Target: glycosyltransferase family 2 protein from Lactiplantibacillus plantarum: MQVQVSVIVAAYNEEHWLRRCLTSLKKQTLAALEVIIVDDGSTDGTAAICDQYCERWPHLFRVIHQRNQGQGPARNAGITAAHGRYLGFVDADDWVEPTMYATLAATAENVFRIFSRVFAGRLRTCLESFQEYSQEG
Starting binder, an 80-residue minibinder: MKNWEIEVLDVEKEYLNYKVKLRMTNKKTGRKYIVDVYVLPDGRTMIVLSSPPQAGVSEEEAIKEAERIAKEAVEAYKKQ

Computed backbone of the complex, before any changes:
């Protein structure tokens, strides 16, 4: 198993925003990422956009087409199909910074211990600010 | 015996999956974090990336313990 993070995108009639969302996920610096798009019975161009991204980048994107059931069931379909240790959720009308999942995954695995040694030796105050930020997230 | 105390706050069945909400307390600092874990029917667990765990020792050990406790909580929930 090489996938570290699975990002679930539930989409229903988002033809105007979905490309921006999926392109931001394509630009992620984390290599061990999969994106599972759940097209929840869209009636606009959403389904075609999903198919185009899956055809263009088949090692990154997968799509599940289903009858409209709402965001909850759509997200659950994506979760069931996921192979990652970690889950991310991104709204189809939103986008994410290129380093978001690389940063979050590194923090969850090992980065905080490395930063703790450095911060304890030089920048203890920065460690406390970092921990406070993590609690808000 | 670990650096972390883990409490189950809630178990919710979401269709075929279970969402387990945990409170993880760092015993060294006293700081508390909310961690959501999905438990699937096939036994897989997935941690939601919205509140990364804090640990002064090993994040991997804390994550594995959280996953174990989430699975146990789901089994107890099913027996109600």
């Amino acid at each position: 198993m090489q996938v570290q993070v699975s990002v679930i995108v539930a989409a229903y009639n988002e033809e105007h925003w979905l490309r921006r969302c999926l392109t931001s996920l394509k630009k992620q610096t984390l290599a061990a990422l999969e994106v599972i798009i759940v097209d929840d019975g869209s009636t606009d161009g959403t389904a075609a956009i999903c198919d185009q991204y899956c055809e263009r980048w088949p090692h990154l994107f997968r799509v599940i087409h289903q009858r409209n059931q709402g965001q909850g069931p759509a997200r659950n379909a994506g979760i069931t199909a996921a192979h990652g240790r970690y889950l991310g959720f991104v709204d189809a009308d939103d986008w994410v910074e290129p380093t978001m999942y690389a940063t979050l995954a590194a923090t969850a695995e090992n980065v905080f211990r490395i930063f703790s040694r450095v911060f304890a030796g030089r920048l203890r105050t920065c460690l406390e600010s970092f921990q406070e930020y993590s609690q808000e997230g | 015996m670990k650096n972390w105390e883990i409490e189950v706050l809630d178990v919710e069945k979401e269709y075929l999956n279970y969402k387990v909400k945990l409170r993880m307390t760092n015993k060294k600092t006293g700081r508390k974090y909310i961690v959501d874990v999905y438990v699937l029917p096939d036994g897989r667990t997935m941690i939601v990336l919205s509140s990364p765990p804090q640990a002064g020792v090993s994040e991997e050990e804390a994550i594995k313990e959280a996953e174990r406790i989430a699975k146990e909580a789901v089994e107890a929930y099913k027996k109600q």

Every structure and every binding outcome below is computed, judged by a model of the interface, and none is measured.

## Step 1: E14R and E60A

The baseline is the starting binder. Its E14, in strand 1, makes slight contact with the target's N76. Its E60, in helix 2, forms a salt bridge with the target's R85 and lies near E109, a like charge. Are the substitutions E14R and E60A together likely to make the binder stickier toward the target?

Prediction: No, likely less sticky. The model finds no placement it trusts, so no new contacts can be read. Alanine has no charge to pair with R85, which may be part of the loss, though the two substitutions are not separated. The baseline is unchanged.

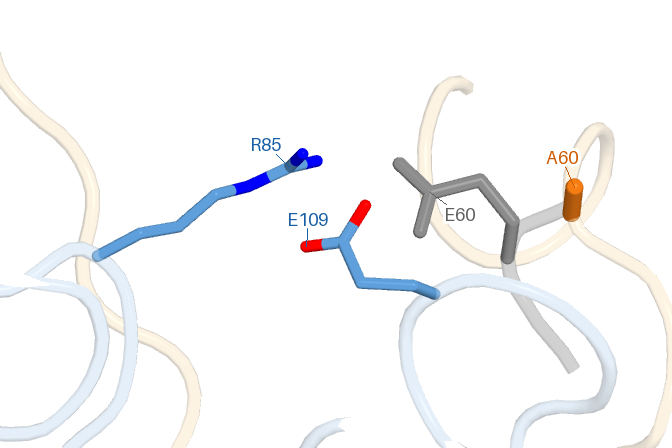
Close-up of E60A, with the old side chain in gray, the new one in orange, and the target's R85 and E109 in blue. Dashes in these pictures mark polar contacts in a single prediction; only those that persist from model to model count as bonds in the text.

## Step 2: P52L, S58T and K64E

P52, in helix 1, grazes the target's S134. S58, in a loop, has no steady contact, and K64, in helix 2, brushes the target's R85. Give a verdict on P52L, S58T and K64E made together: tighter, looser, or same binding?

Prediction: Tighter. L52 now grazes the target's Y86 and A108, T58 grazes T107, and E64 still brushes R85. The placement shifts: M46 gains G84 and L49 gains Y101, while M46 loses I79, and Y38 and V48 lose F89. E64 now offers R85 an opposite charge, a plausible help, but the three share the credit. All three join the baseline.

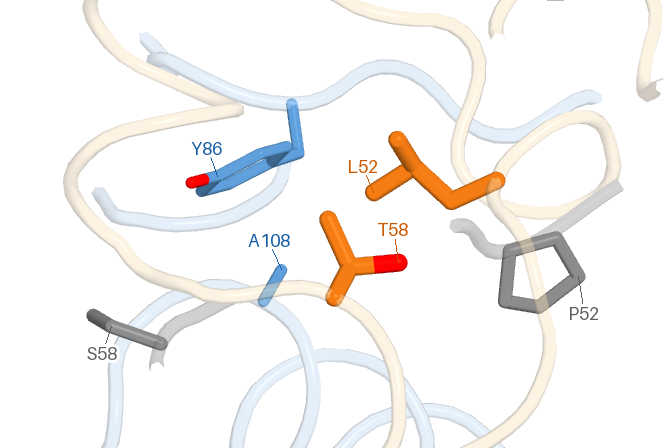
Close-up of S58T and P52L near the target's Y86 and A108, with the old binder laid onto the new pose.

## Step 3: L16F, R44H and E60H

L16, in a loop, touches the target's T80 lightly. R44, also in a loop, hydrogen-bonds to the backbone of A82, and E60 holds its salt bridge with R85. I hope you don't mind my asking, but do L16F, R44H and E60H reduce how well the binder holds onto the target?

Prediction: Yes, the hold is greatly reduced. No trusted placement emerges, so the new contacts are unknown. Histidine is mostly uncharged at neutral pH, so H60 is probably a poorer partner for R85 than glutamate. The other two substitutions may matter as well. The baseline stays put.

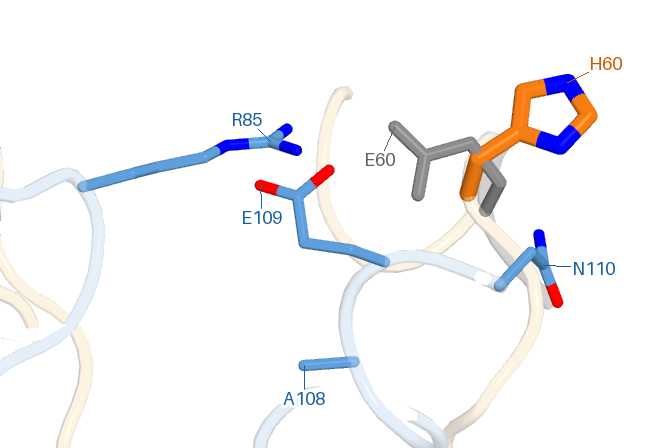
Close-up of E60H near the target's R85, A108, E109 and N110, with the variant laid onto the earlier design's pose.

## Step 4: N17S, M46A and I47V

N17, in strand 2, hydrogen-bonds to the target's N76 and T80. M46, in a loop, lies against A82, G84 and L87. Its neighbor I47 pairs backbone to backbone with R85 and L87 and rests on Y86. Is the trio N17S, M46A and I47V likely to make the binder stickier toward the target?

Prediction: No, likely less sticky. S17 only skims I79 and T80, A46 keeps L87 alone, and V47 keeps every contact I47 had. V48 gains F89 and L49 gains side-chain contact with L87, but this doesn't rescue the design. The smaller side chains at 17 and 46 probably reach less of the target. The baseline is kept.

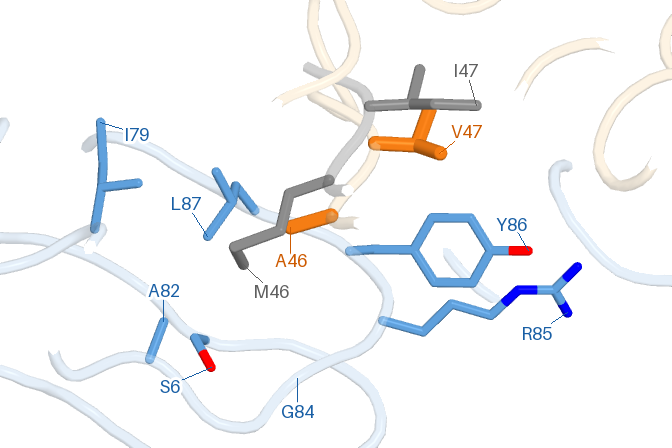
Close-up of M46A and I47V near the target's S6, I79, A82, G84, R85, Y86 and L87.

## Step 5: E14V and E60D

E14 still touches the target's N76 lightly, and E60 still bridges to R85 with E109 nearby. Give a verdict on E14V with E60D: tighter, looser, or same binding?

Prediction: Looser, by a wide margin. The model can't place the variant with confidence. D60 keeps the negative charge but is shorter than glutamate, so it may not reach R85 as well. E14V could also contribute, and nothing here separates the two. The baseline carries on as before.

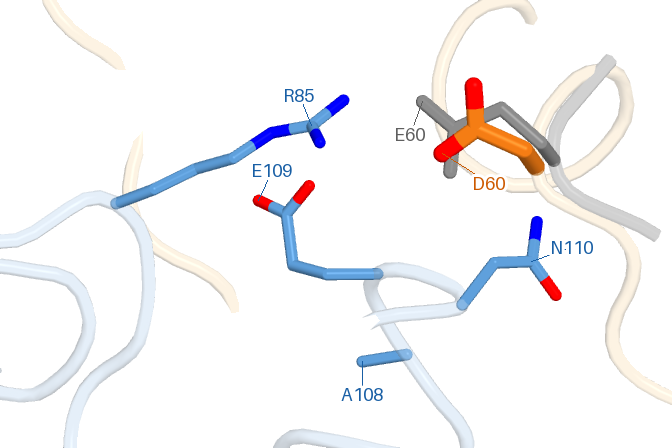
Close-up of E60D near the target's R85, A108, E109 and N110, with the variant laid onto the earlier design's pose.

## Step 6: L40Y

L40, in a loop, makes light contact with the target's I79, T80 and A82. I hope you don't mind my asking, but does L40Y reduce how well the binder holds onto the target?

Prediction: Yes, the hold is greatly reduced. This is a lone substitution, so the loss belongs to it. No reliable placement is left to show what Y40 touches. Tyrosine is bulkier and more polar than leucine, and may simply not suit this spot. The baseline keeps L40.

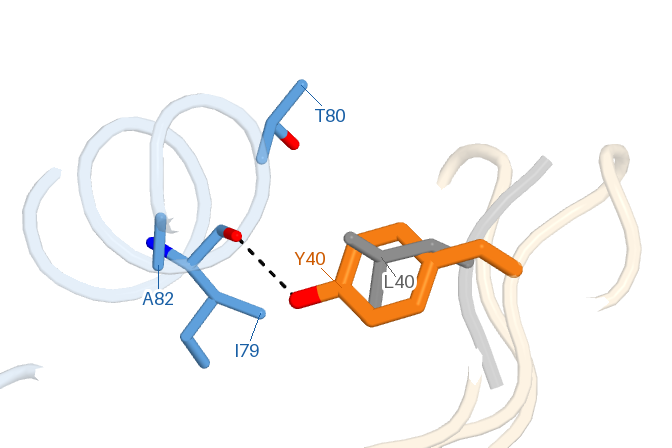
Close-up of L40Y near the target's I79, T80 and A82.

## Step 7: Y15F, M46R and L49Y

Y15, in a loop, rests on the target's N76. M46 lies against A82, G84 and L87. L49, in helix 1, nestles among V5, Y86, Y101 and L104, and its backbone bonds with that of L87. Are Y15F, M46R and L49Y together likely to make the binder stickier toward the target?

Prediction: No, likely less sticky. F15 gains G72 and P73. R46 bonds to the backbone of A82 and G84 and touches R85, while Y49 loses Y101 but reaches A105. The placement shifts, and N17 loses its bond to T80 and R44 its bond to A82. R46 also sets a positive charge against the positive R85, a plausible cost. The baseline is not replaced.

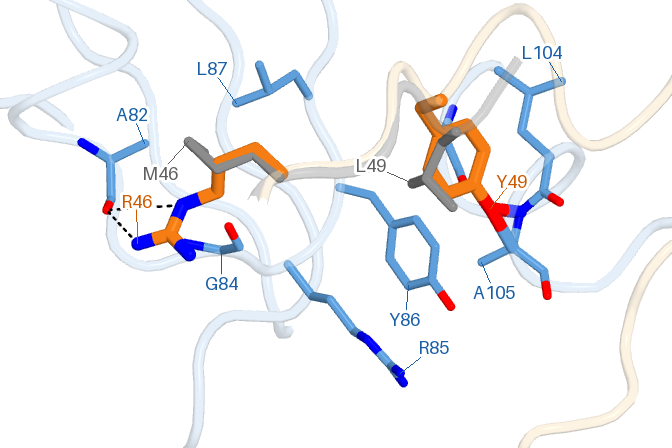
Close-up of L49Y and M46R near the target's A82, G84, R85, Y86, L87, Y101, L104 and A105, with the old binder laid onto the new pose.

## Step 8: L16F, N17S and V48K

L16 touches the target's T80 lightly, N17 hydrogen-bonds to N76 and T80, and V48, in a loop, grazes L87 and F89. Give a verdict on L16F, N17S and V48K: tighter, looser, or same binding?

Prediction: Looser, by a wide margin. The model offers no placement worth trusting. K48 would bring a charge to a spot beside greasy L87 and F89, which is a likely problem, but the three substitutions can't be told apart. The baseline remains.

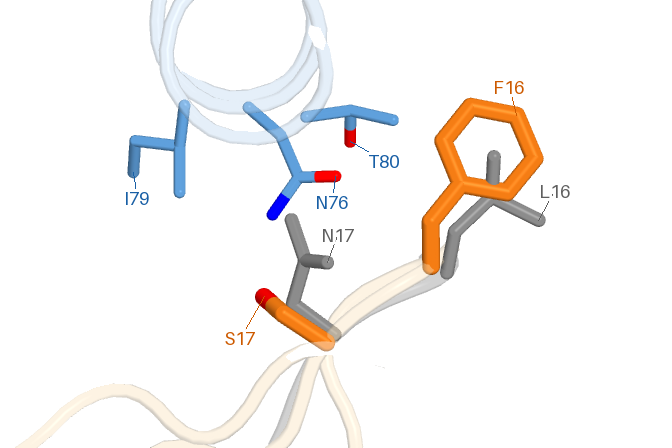
Close-up of N17S and L16F near the target's N76, I79 and T80, with the variant laid onto the earlier design's pose.

## Step 9: T58S

T58, the loop residue brought in at step 2, lightly touches the target's T107. I hope you don't mind my asking, but does T58S reduce how well the binder holds onto the target?

Prediction: Yes, the hold is reduced. S58 skims V111 instead of T107, and the placement shifts. Serine lacks threonine's methyl group, so it has less greasy surface to offer. As the only substitution, it suggests that threonine earns its place here. The baseline keeps T58.

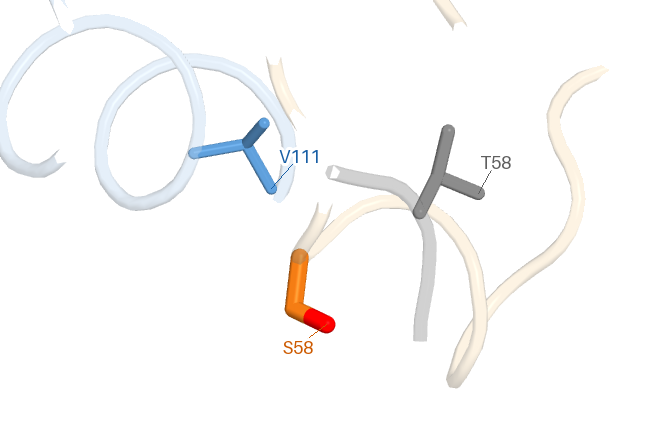
Close-up of T58S near the target's V111, with the old binder laid onto the new pose.

## Step 10: R44W

R44 hydrogen-bonds to the backbone of the target's A82. Is R44W likely to make the binder stickier toward the target?

Prediction: No, likely less sticky. W44 lies against H83 and G84 and bonds to the backbone of G84, while M46 gains I79 and R85. On contacts alone this looks like a fair trade, so they don't explain the loss. The baseline keeps R44.

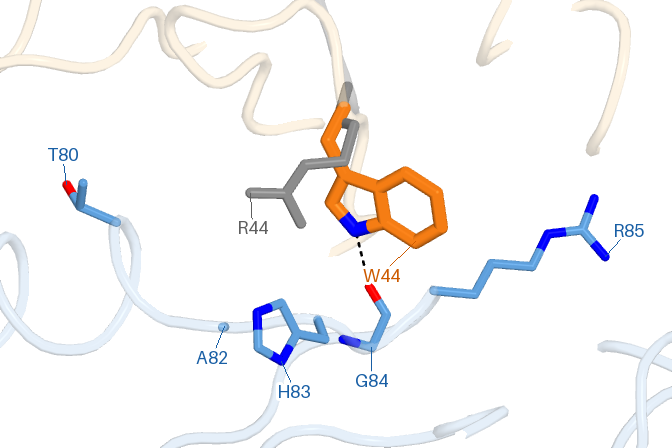
Close-up of R44W near the target's T80, A82, H83, G84 and R85.

## Step 11: Y38H, A55K and E60Q

Y38, in strand 3, rests on the target's I79 and L87. A55, in helix 1, has no steady contact, and E60 bridges to R85. Give a verdict on Y38H, A55K and E60Q: tighter, looser, or same binding?

Prediction: Looser, by a wide margin. No dependable placement comes out. Q60 is close to glutamate in size but carries no charge, so the salt bridge with R85 would go. That may account for some of the loss, with the other two substitutions unresolved. The baseline holds.

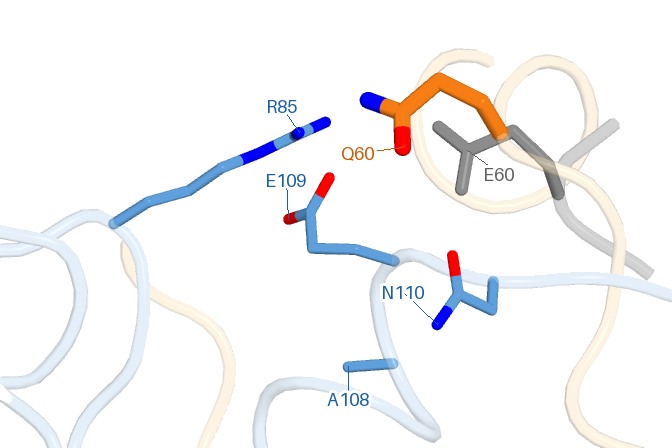
Close-up of E60Q near the target's R85, A108, E109 and N110.

## Step 12: M46F

M46 lies against the target's A82, G84 and L87. I hope you don't mind my asking, but does M46F reduce how well the binder holds onto the target?

Prediction: Yes, the hold is greatly reduced, and this substitution acts alone. The model loses its confident placement, so F46 has no readable contacts. Phenylalanine's ring is bulkier and less flexible than methionine's chain, and may be hard to accommodate. The baseline keeps M46.

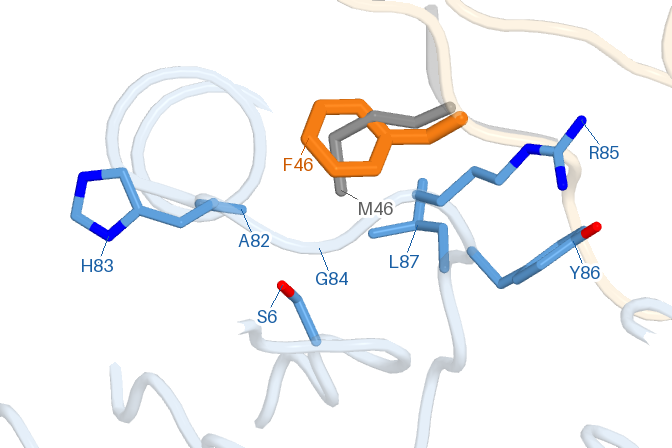
Close-up of M46F near the target's S6, A82, H83, G84, R85, Y86 and L87, with the variant laid onto the earlier design's pose.

## Step 13: N3D, N17S and I47V

N3, in a loop, has no steady contact. N17 hydrogen-bonds to the target's N76 and T80, and I47 pairs with the backbone of R85 and L87 while resting on Y86. Are N3D, N17S and I47V together likely to make the binder stickier toward the target?

Prediction: No, likely less sticky. D3 still touches nothing steadily, V47 keeps all of I47's contacts, and S17 only grazes N76. The placement shifts and Y38 gains F89. The hydrogen bonds lost at 17 are the likeliest cause, though not an isolated one. The baseline is retained.

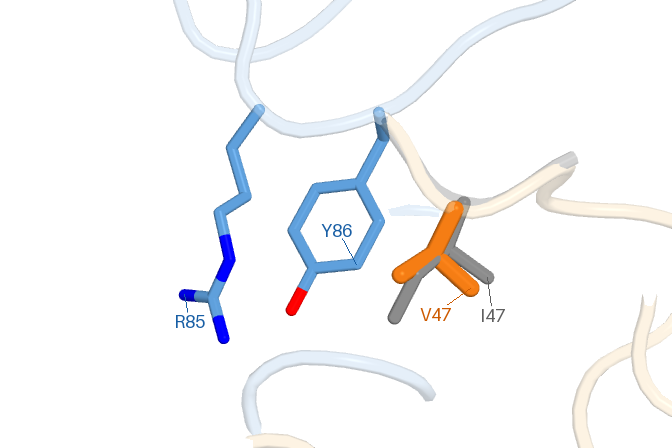
Close-up of I47V near the target's R85 and Y86.

## Step 14: L49A, E60I and E67P

L49 sits among the target's V5, Y86, Y101 and L104. E60 and E67, both in helix 2, each form a salt bridge with R85. Give a verdict on L49A, E60I and E67P: tighter, looser, or same binding?

Prediction: Looser, by a wide margin. The model has no placement it believes. Neither isoleucine nor proline carries a charge, so both salt bridges to R85 would vanish, a probable contributor alongside the smaller A49. The baseline stands.

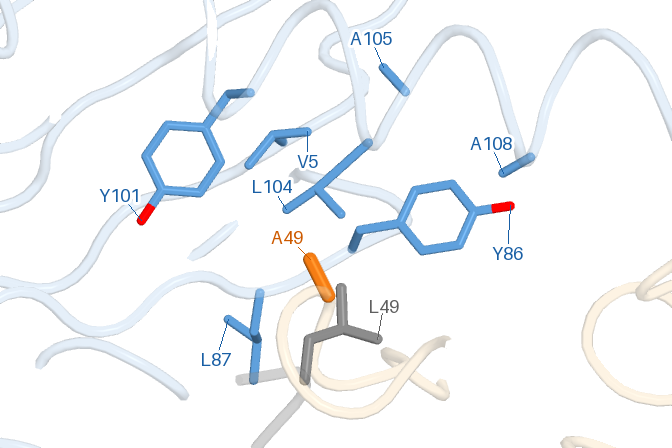
Close-up of L49A near the target's V5, Y86, L87, Y101, L104, A105 and A108.

## Step 15: I47F

I47 pairs backbone to backbone with the target's R85 and L87, and its side chain rests on Y86. I hope you don't mind my asking, but does I47F reduce how well the binder holds onto the target?

Prediction: Yes, the hold is reduced. Yet F47 keeps all of those contacts, and M46 even gains I79 and R85. The contacts therefore don't explain the result. The baseline keeps I47.

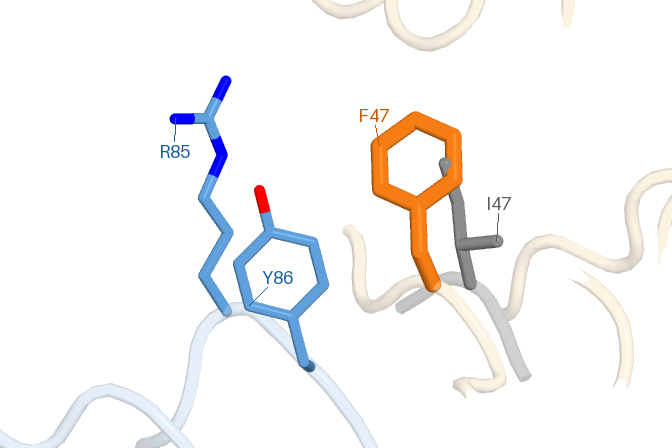
Close-up of I47F near the target's R85 and Y86.

## Step 16: E67K

E67 forms a salt bridge with the target's R85. Is E67K likely to make the binder stickier toward the target?

Prediction: No, likely far less sticky. The trusted placement disappears, and this single substitution is responsible. Lysine would set a positive charge against the positive R85, probably turning attraction into repulsion. The baseline keeps E67.

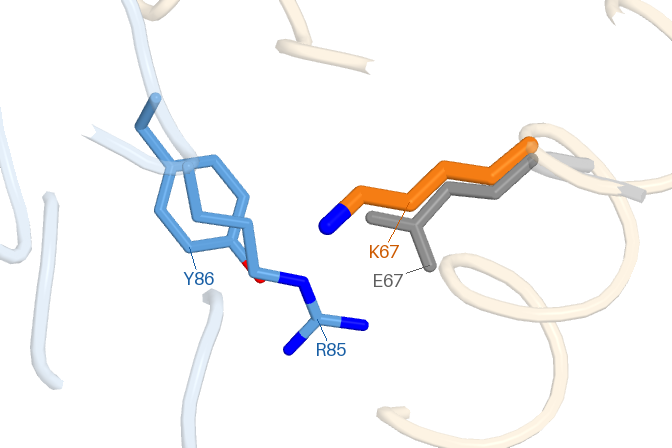
Close-up of E67K near the target's R85 and Y86, with the variant laid onto the earlier design's pose.

## Step 17: S50V and P53V

S50 and P53, both in helix 1, have no steady contact with the target. Give a verdict on S50V with P53V: tighter, looser, or same binding?

Prediction: Tighter, by a wide margin. V50 now skims the target's L104 and L127, and V53 rests against L104. Greasy valines beside greasy leucines are a likely reason, with the credit shared between the two. Both join the baseline.

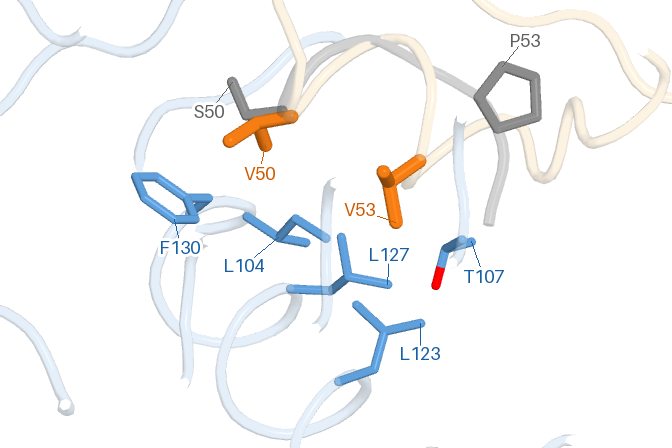
Close-up of P53V and S50V near the target's L104, T107, L123, L127 and F130, with the old binder laid onto the new pose.

## Step 18: M46P

M46 lies against the target's A82, G84 and L87. I hope you don't mind my asking, but does M46P reduce how well the binder holds onto the target?

Prediction: No, the hold becomes firmer. P46 keeps only L87, while P41 gains T80 and V48 gains F89. Proline is rigid, so it may steady this loop, though the contacts can't confirm that. M46P joins the baseline.

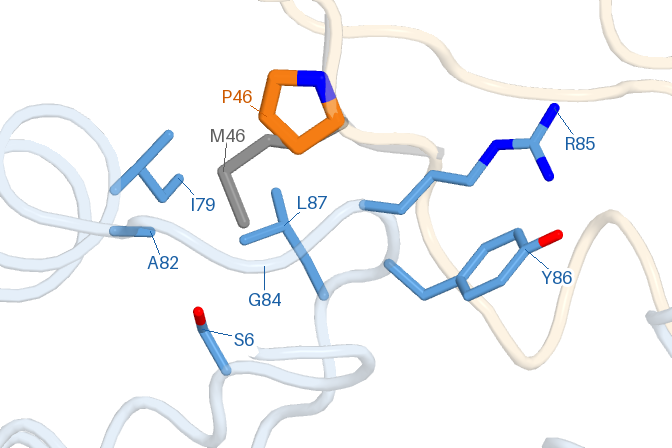
Close-up of M46P near the target's S6, I79, A82, G84, R85, Y86 and L87.

## Which design comes out best?

The best design is the last baseline: the starting binder with M46P, S50V, P52L, P53V, S58T and K64E. It is predicted to bind far better than the start.

Final binder: MKNWEIEVLDVEKEYLNYKVKLRMTNKKTGRKYIVDVYVLPDGRTPIVLVSLVQAGVTEEEAIEEAERIAKEAVEAYKKQ

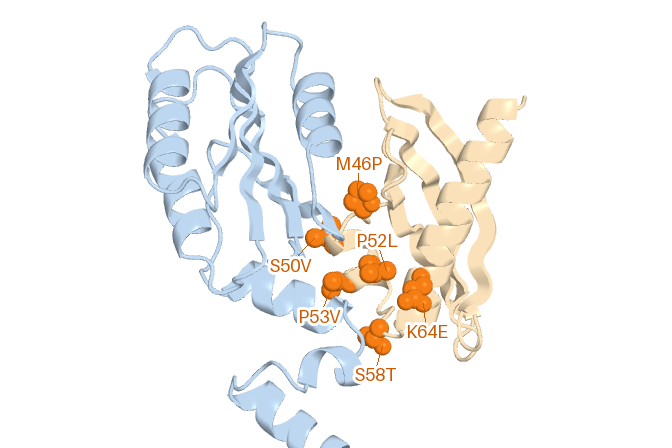
The whole final complex, with the target in pale blue, the binder in pale orange, and the side chains that differ from the start as orange spheres.

## What does this target want from a binder?

The predictions favor acids facing the target's R85. E67 should stay negative, since lysine there fails alone. E60 also looks worth keeping: alanine, histidine, aspartate, glutamine and isoleucine all lose, though always in company.

They favor greasy side chains in helix 1. L49 sits among V5, Y86, Y101 and L104, and valines at 50 and 53, brought in together, add contact around L104. L52 rests on Y86 in the final design.

In the loop before that helix, I47 pairs with the backbone of R85 and L87. Phenylalanine is worse there, and valine appears only in losing groups. Position 46 favors proline over methionine. Phenylalanine fails there alone, while alanine and arginine lose in groups.

At the other edge, N17 is best left to hydrogen-bond with N76 and T80, as serine loses in all three groups that include it. L40 should not become tyrosine, nor R44 tryptophan. Threonine is preferred to serine at 58.

What to avoid, then, is positive charge facing R85, and bulky aromatic swaps at 40, 44, 46 and 47. Charge beside L87 and F89 is a more tentative warning, because V48K was tried only in company.